User: The target is N-acetylmuramoyl-L-alanine amidase from a Caloramator species, possibly just one domain. How does the starting minibinder sit on it?

Target: MDGGAVGKSGTIEKNINLEIAKKLKAYIEEGGDVCIMIREVDEGLYSQLNTLETKKRQDLKKRKDIINEYKADAFVSIHLNSFPQAQYYGAQVFYPKGDKDSELFAKIVQEELIKILNRNNKRIEKGTDDYYIIKNNNIPSILVECGFLSNPEEEKLLNDPNYQNKIAWALYYGIMKYFATYKNDTHQ

Starting binder: MRIAEISISSSSDGDDGGDGGYEVIYRSRFEDDDEEEDEEERARRRQRYFRRIYEKTRKEHEEWFQ

Predicted structure:
Amino acid sequence: MDGGAVGKSGTIEKNINLEIAKKLKAYIEEGGDVCIMIREVDEGLYSQLNTLETKKRQDLKKRKDIINEYKADAFVSIHLNSFPQAQYYGAQVFYPKGDKDSELFAKIVQEELIKILNRNNKRIEKGTDDYYIIKNNNIPSILVECGFLSNPEEEKLLNDPNYQNKIAWALYYGIMKYFATYKNDTHQ
Amino acid sequence: MRIAEISISSSSDGDDGGDGGYEVIYRSRFEDDDEEEDEEERARRRQRYFRRIYEKTRKEHEEWFQ
Repeated sequence: MDGGAVGKSGTIEKNINLEIAKKLKAYIEEGGDVCIMIREVDEGLYSQLNTLETKKRQDLKKRKDIINEYKADAFVSIHLNSFPQAQYYGAQVFYPKGDKDSELFAKIVQEELIKILNRNNKRIEKGTDDYYIIKNNNIPSILVECGFLSNPEEEKLLNDPNYQNKIAWALYYGIMKYFATYKNDTHQ
Repeated sequence: MRIAEISISSSSDGDDGGDGGYEVIYRSRFEDDDEEEDEEERARRRQRYFRRIYEKTRKEHEEWFQ
């Protein structure tokens, strides 16, 4: 029901993130691998939520069940940022504090986003405990804020299908680079 | 100013990927089924699997890498 952040020109976060996720899925599948979008699998389960804690508990269980059932190798949450002051911009990648595999994954993806989007972005990846969706998944897990919907220039770019494609490509390239350079294979 | 902390406001509801975010799970189709391989051989074959895809991916959009 709620679509997330809304830009000044009416852009709804959910719709942009859906397009980016669909493009990423297409890249993964064209490369021969598997992509599951969690909303596609479990969209109906949230209709019975009564409280925020109930929703969080059900979401965590569903996420863990899906990760285990599909033997997932990595987890990516796709978001847009927003802030009251309009001048802030730039994609930023977050990882669970203390998770070394996720930290490396985030670093690689952050660097690729900076290179490919070419917006003079000085941000670096950040470890945090604030996002329960990426915590304790037992696989490399990151949350990507793809840009600031509150920034008018980025709002226009985020609505551009070519820019969405560059974001999706950066995510895919970052996934492939992570697994191509990661020496320890802890998952069978 | 703490830009990373501001990212928490990425949706009007301000939490998780339930409202504005999308979660994507990636799984490789690398086939880990060669019974004659030891751990080192499997690790090298897995690395070649991903390196091949990585190099192909890079070539598809070389113009973006300057």

Advisor: All structures and outcomes here come from computation rather than experiment. The binder's strand, Tyr22 to Arg27, lies between two target strands, forming backbone hydrogen bonds with both. Binder Tyr26 reaches into a largely hydrophobic pocket lined by target Ile28, Ala74, Ile175, Met176 and Phe179. The binder's helix rests along the target helix bearing Trp169, Tyr173 and Ala180.

User: What happens in the first trial, with the binder replacements S10G/R29P?

Advisor: They give a large predicted loss. Binder Gly10 lacks serine's hydrogen bond to target Glu145, and binder Pro29 drops a backbone hydrogen bond to target Asp33. Proline restricts the backbone and has no amide hydrogen, which may matter, though either replacement could be responsible. The start remains the running best.

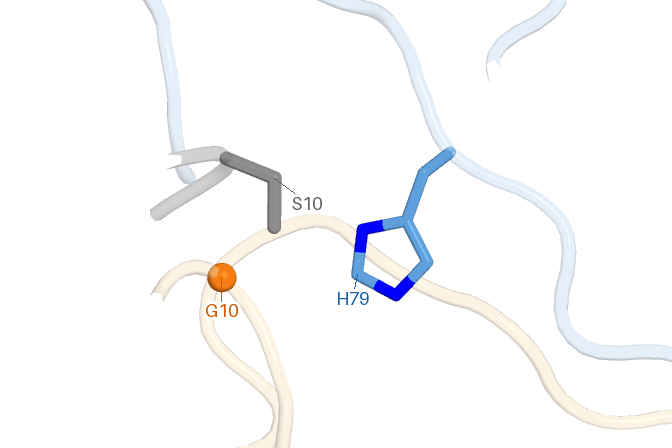
S10G near target His79, with the old binder overlaid on the new pose, the old side chain gray, the new residue orange and the target blue. Here and below, any dashes link polar atoms that lie close in one sampled model; only those that persist from model to model count as bonds in the text.

User: What about S12D/Y26L?

Advisor: This is expected to be a much weaker binder, and it cannot be placed reliably on the target. Binder Ser12 has no lasting contact to lose, so removing the pocket-filling ring of binder Tyr26 is the likelier cause.

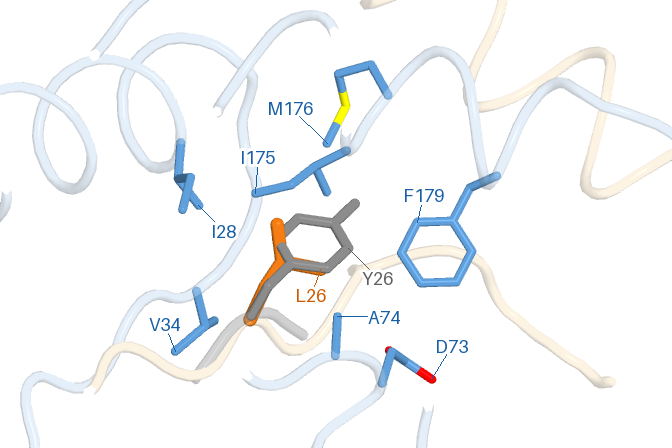
Y26L with target Ile28, Ala74, Ile175 and Phe179.

User: How does D19S/I25L fare?

Advisor: It brings a predicted gain and becomes the running best. Binder Leu25 keeps isoleucine's contacts and also reaches target Ile38, Ile67 and Phe75. Branching farther from the backbone may suit this hydrophobic patch. Binder residue 19 only grazes the target either way, although its contribution is not isolated.

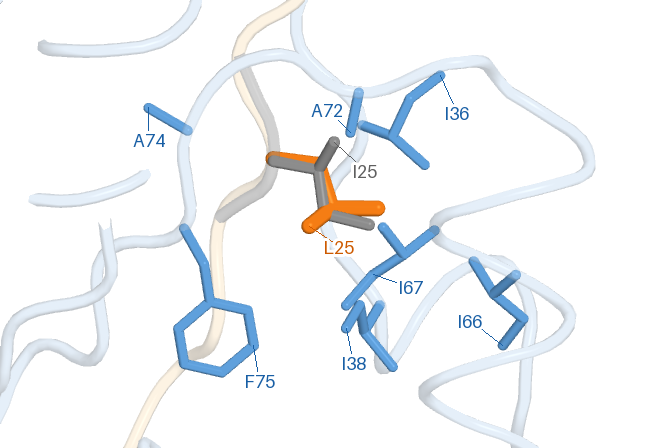
I25L among target Ile36, Ile38, Ile67 and Phe75.

User: And I53V/Y54W on that design?

Advisor: The predicted loss is large. In the binder's helix, Val53 still touches target Met176. Binder Trp54 also reaches it, but gives up tyrosine's hydrogen bond to target Tyr173, while binder His61 loses one to target Glu112. The bulkier ring may fit poorly, but the contacts hardly explain so large a drop.

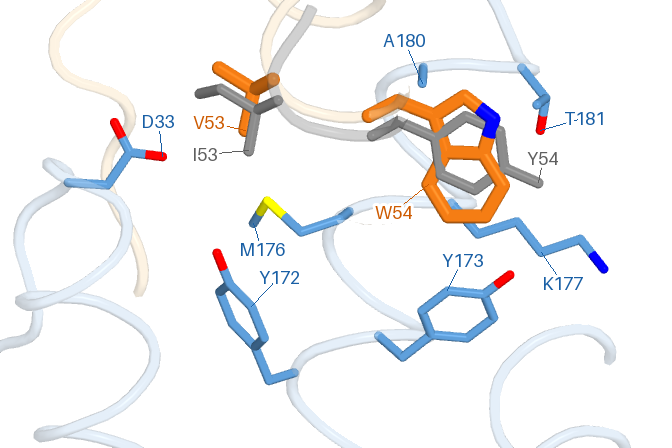
I53V/Y54W beside target Tyr173, Met176, Lys177 and Ala180.

User: What does G14W/Y22W do?

Advisor: A weaker binder is expected. Binder Trp14, in a loop, finds target Arg57 and Leu60, and binder Trp22 extends to target Glu40, Val41 and Asp42. However, the binder shifts, and its Glu60 and His61 lose interactions with target Trp169. Extra local contact may come at the helix's expense.

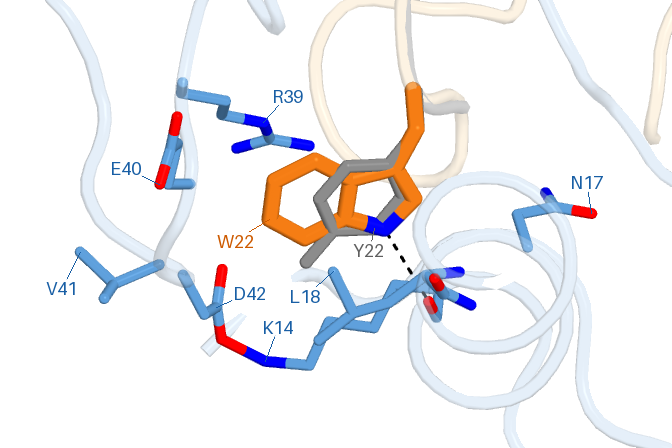
Y22W with target Asn17, Leu18, Glu40 and Val41.

User: How about F50L/R58S?

Advisor: That trial yields a predicted loss. Binder Phe50 lies against target Phe179 and Ala180, whereas leucine only brushes the alanine. Binder Ser58 loses arginine's contact with target Tyr173. Both side chains may be too short to span the gap between helices.

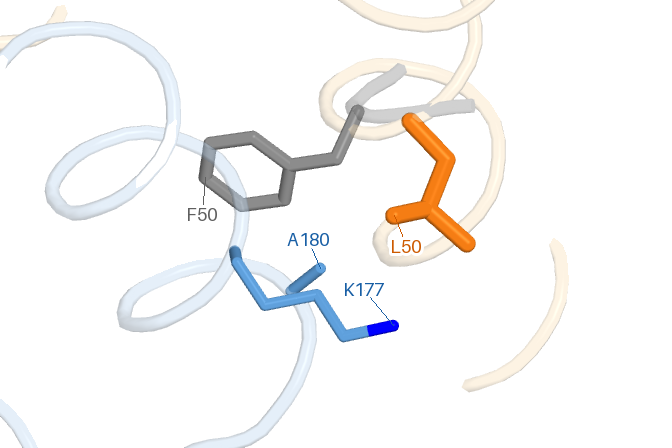
F50L near target Lys177 and Ala180, with the old binder overlaid on the new pose.

User: What comes of I8L/R27F?

Advisor: It is expected to be a weaker binder. Binder Phe27 touches more of the target but cannot make arginine's hydrogen bond to the backbone of target Tyr70. Binder residue 8 leaves target Asn81, and binder Ser28 loses a hydrogen bond to target Asp73. The added packing may not repay those losses.

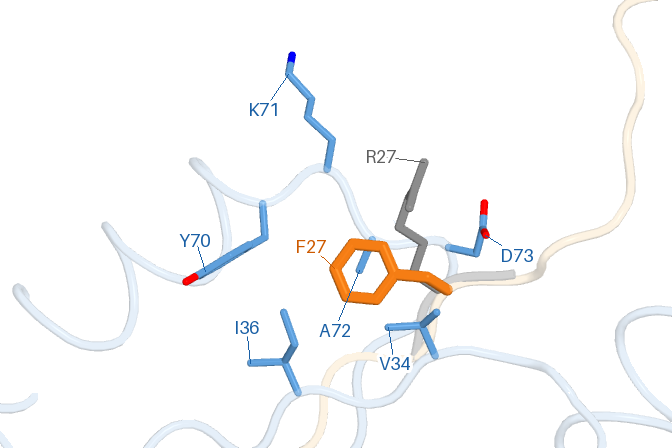
R27F beside target Val34, Ile36, Tyr70 and Lys71.

User: And I6L/E23N?

Advisor: Predicted binding is essentially unchanged, so neither is kept. Binder Asn23 preserves glutamate's hydrogen bond to target Ser77 and the backbone pairing with target Ile38, suggesting that a negative charge is unnecessary. Binder residue 6 makes no persistent contact in either form.

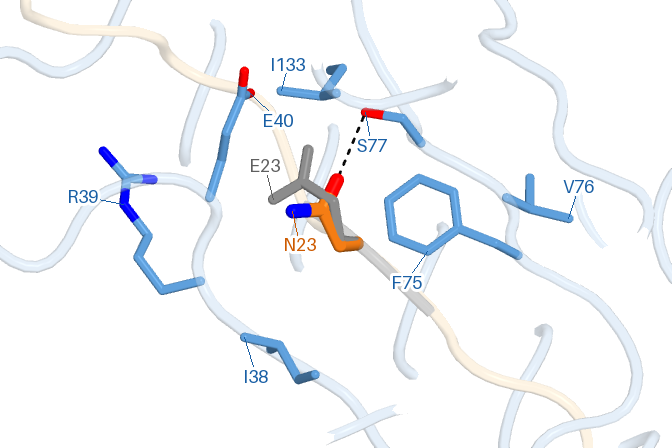
E23N with target Ile38, Glu40, Phe75 and Ser77.

User: What is the outcome of Y26F/I53K?

Advisor: This is expected to be a stronger binder, and both replacements join the running best. Binder Phe26 retains the pocket contacts but loses tyrosine's hydrogen bond to target Asp33. Binder Lys53 forms a salt bridge with that aspartate and a hydrogen bond to the backbone of target Gly31, while still touching target Met176. Lysine's hydrocarbon stem and charged tip plausibly suit this mixed surface, though this trial cannot separate the two replacements.

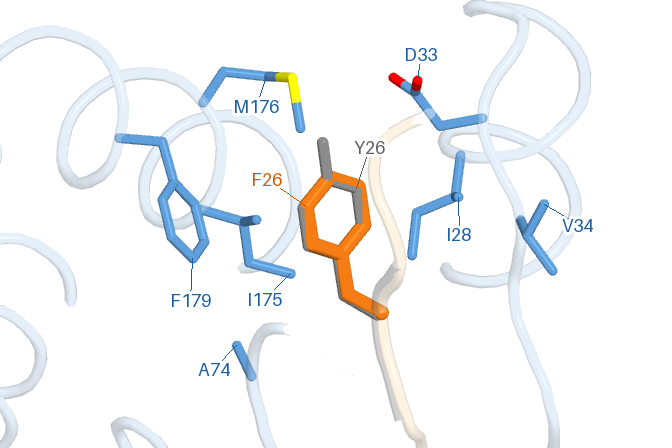
Y26F among target Ile28, Asp33, Met176 and Phe179.

User: From there, what does F26H/S28E do?

Advisor: A large predicted loss follows, with no dependable placement of the binder. Histidine may be too polar for the pocket, and binder Glu28 could repel target Asp73, which the original serine contacts through its backbone. Both explanations are tentative.

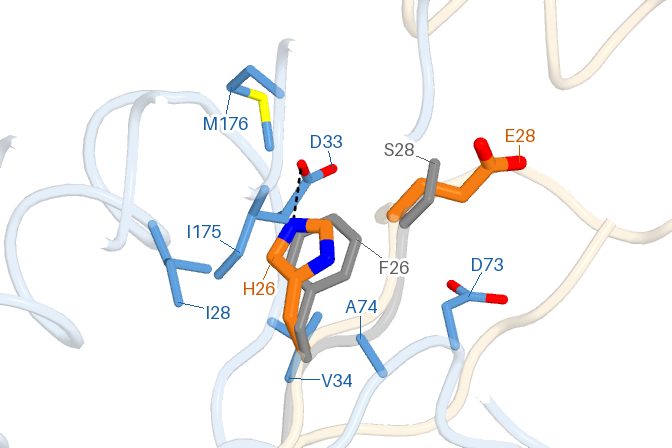
F26H/S28E with target Ile28, Asp33, Asp73 and Ile175.

User: How does Y22I/W64E compare?

Advisor: It is expected to bind much more weakly. Binder Ile22 keeps the strand pairing and most of tyrosine's neighbors. Binder Glu64, however, abandons tryptophan's contacts with target Ile116, Asn165, Lys166 and Trp169. Losing that broad aromatic surface near the helix's end seems the likelier cause.

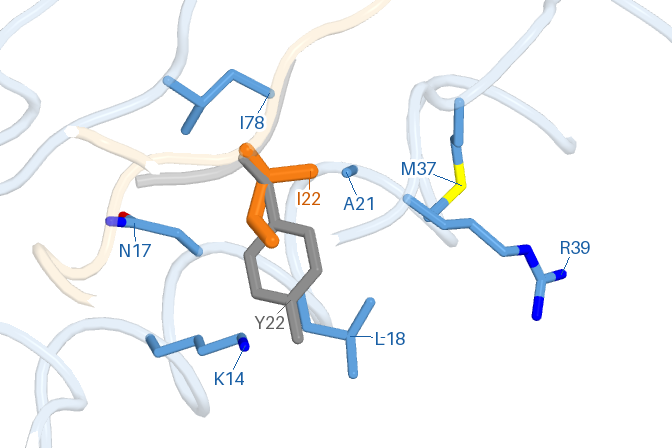
Y22I beside target Lys14, Asn17, Leu18 and Ala21.

User: What about E23V/F26I?

Advisor: The pair produces a large predicted loss. Binder Ile26 no longer reaches target Asp33, Met176 or Phe179, suggesting an underfilled pocket, and binder Val23 cannot hydrogen-bond through its side chain to target Ser77. The binder shifts and gains loop contacts, apparently without compensating.

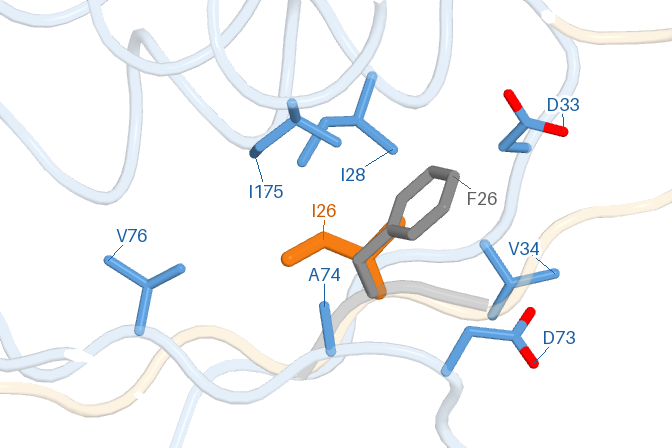
F26I with target Ile28, Asp33, Ala74 and Ile175.

User: And F26Y/S28Y?

Advisor: The prediction is about level, so the running best stands. Binder Tyr26 regains its hydrogen bond to target Asp33, and binder Tyr28 adds packing against target Asp73 and Phe179. The pocket seems to accept either ring, hinting that binder Lys53 matters in the earlier gain.

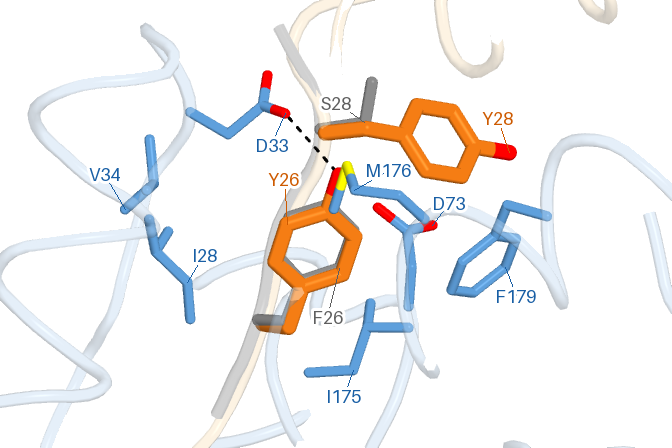
F26Y/S28Y near target Asp33, Asp73 and Phe179.

User: What happens with E23I/T57E?

Advisor: There is a predicted loss. Binder Ile23 adds packing but, like valine, forfeits the hydrogen bond to target Ser77 that asparagine preserves. Binder Glu57 keeps a side-chain hydrogen bond to target Trp169 but loses the backbone one. Either missing bond could contribute.

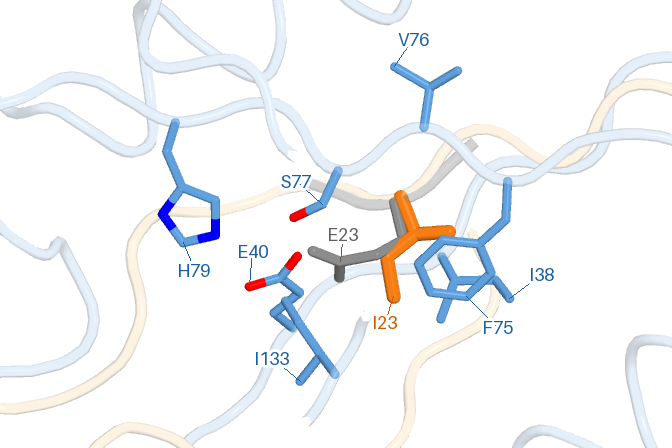
E23I among target Ile38, Glu40, Phe75 and Ser77.

User: How does I8S/L25I turn out?

Advisor: No appreciable change is predicted, and it is not adopted. Binder residue 8 has no stable contact before or after. Binder Ile25 gives up target Ile66, Ile67 and Phe75 while gaining contact with target Ile36. This cautions against crediting leucine's reach alone for the predicted gain of D19S/I25L.

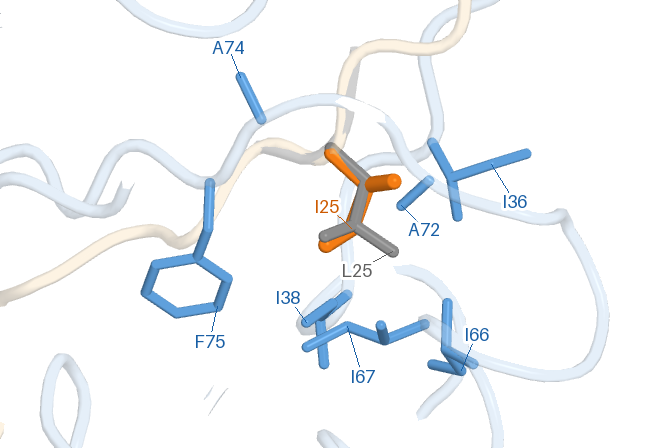
L25I with target Ile36, Ile38, Ile67 and Ala72.

User: What is the effect of G17A/F50R?

Advisor: The result is a predicted loss. Binder Ala17, in a loop, only skims target Lys55. Binder Arg50 still meets target Phe179 but loses phenylalanine's contacts with target Met176 and Ala180. A flexible, charged side chain probably covers this nonpolar patch less well than a ring. The earlier leucine points the same way, though neither is tried alone.

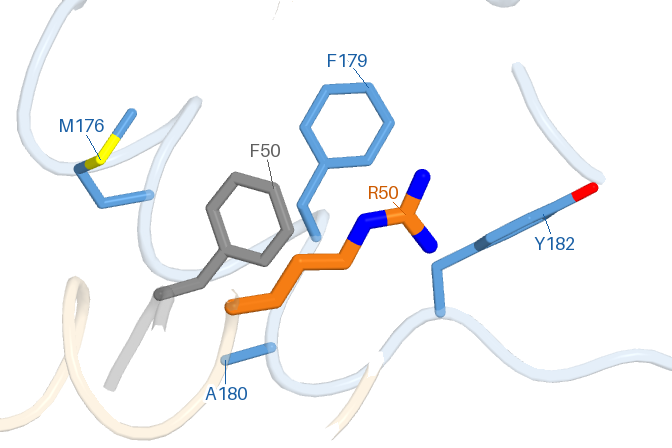
F50R beside target Met176, Phe179 and Ala180.

User: And G18A/L25I?

Advisor: Predicted binding holds steady, leaving the running best in place. Binder Ala18 gains a backbone hydrogen bond to target Arg39, while binder Ile25 trades target Ile38, Ile66 and Ile67 for Ile36 and Tyr70. This patch appears to tolerate both aliphatic shapes.

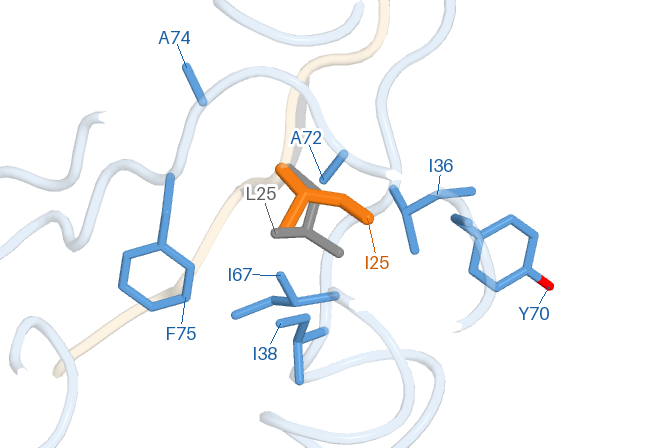
L25I with target Ile36, Tyr70, Ala72 and Phe75.

User: How does R29Y/K53N fare?

Advisor: It is expected to be a far weaker binder. Binder Asn53 keeps the hydrogen bond to the backbone of target Gly31, but loses lysine's salt bridge to target Asp33 and its contact with target Met176. Binder Tyr29 keeps its backbone hydrogen bond to that aspartate but no longer rests against it, and the binder shifts. Removing two positive charges beside an acidic residue is a plausible cause, though their shares are unknown.

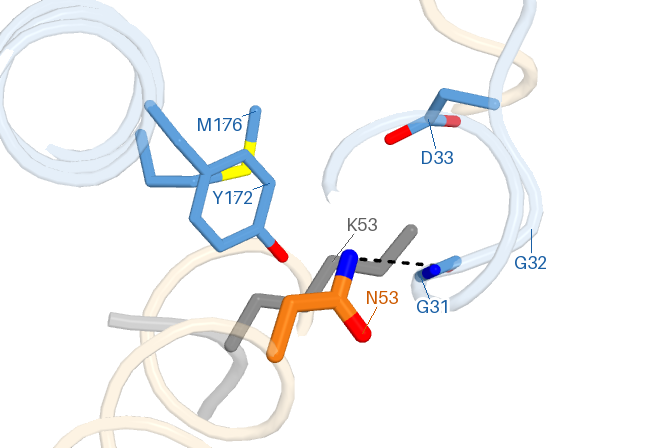
K53N near target Gly31, Asp33 and Met176.

User: Which design is best overall, and what does this target want from a binder?

Advisor: The best carries D19S/I25L/Y26F/I53K, a large predicted gain over the start, with a confidently modelled interface.

Final binder: MRIAEISISSSSDGDDGGSGGYEVLFRSRFEDDDEEEDEEERARRRQRYFRRKYEKTRKEHEEWFQ

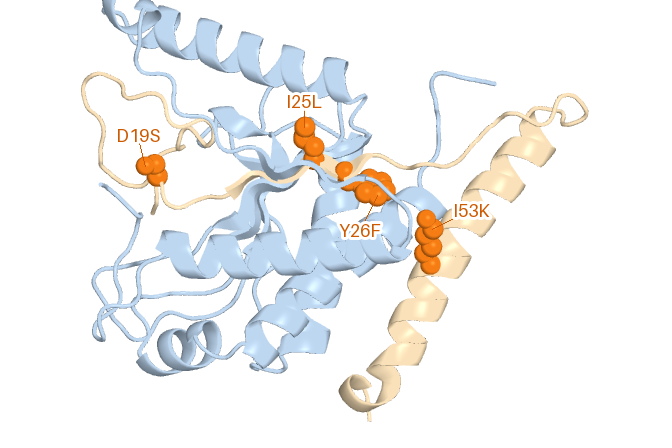
The whole final complex, with the target pale blue, the binder pale orange and the side chains that differ from the start as orange spheres.

The predictions favor a binder strand paired with the target on both edges, supported by a helix lying along the target's helix. On the binder strand, they favor phenylalanine or tyrosine at 26 to fill the hydrophobic pocket, leucine or isoleucine at 25, and glutamate or asparagine at 23 to hydrogen-bond with target Ser77. On the binder helix, they favor aromatic Phe50, Tyr54 and Trp64, with Lys53 reaching both target Asp33 and Met176.

Because the replacements come in pairs, single-position lessons are inferences. With that caution, the predictions argue against aliphatic residues or histidine at binder position 26, nonpolar residues at 23, tryptophan at 22 or 54, removing the rings at 50 or 64, and stripping positive charge from beside target Asp33. Extra contacts from the binder's long opening loop do not appear to make up for disturbing its strand or helix.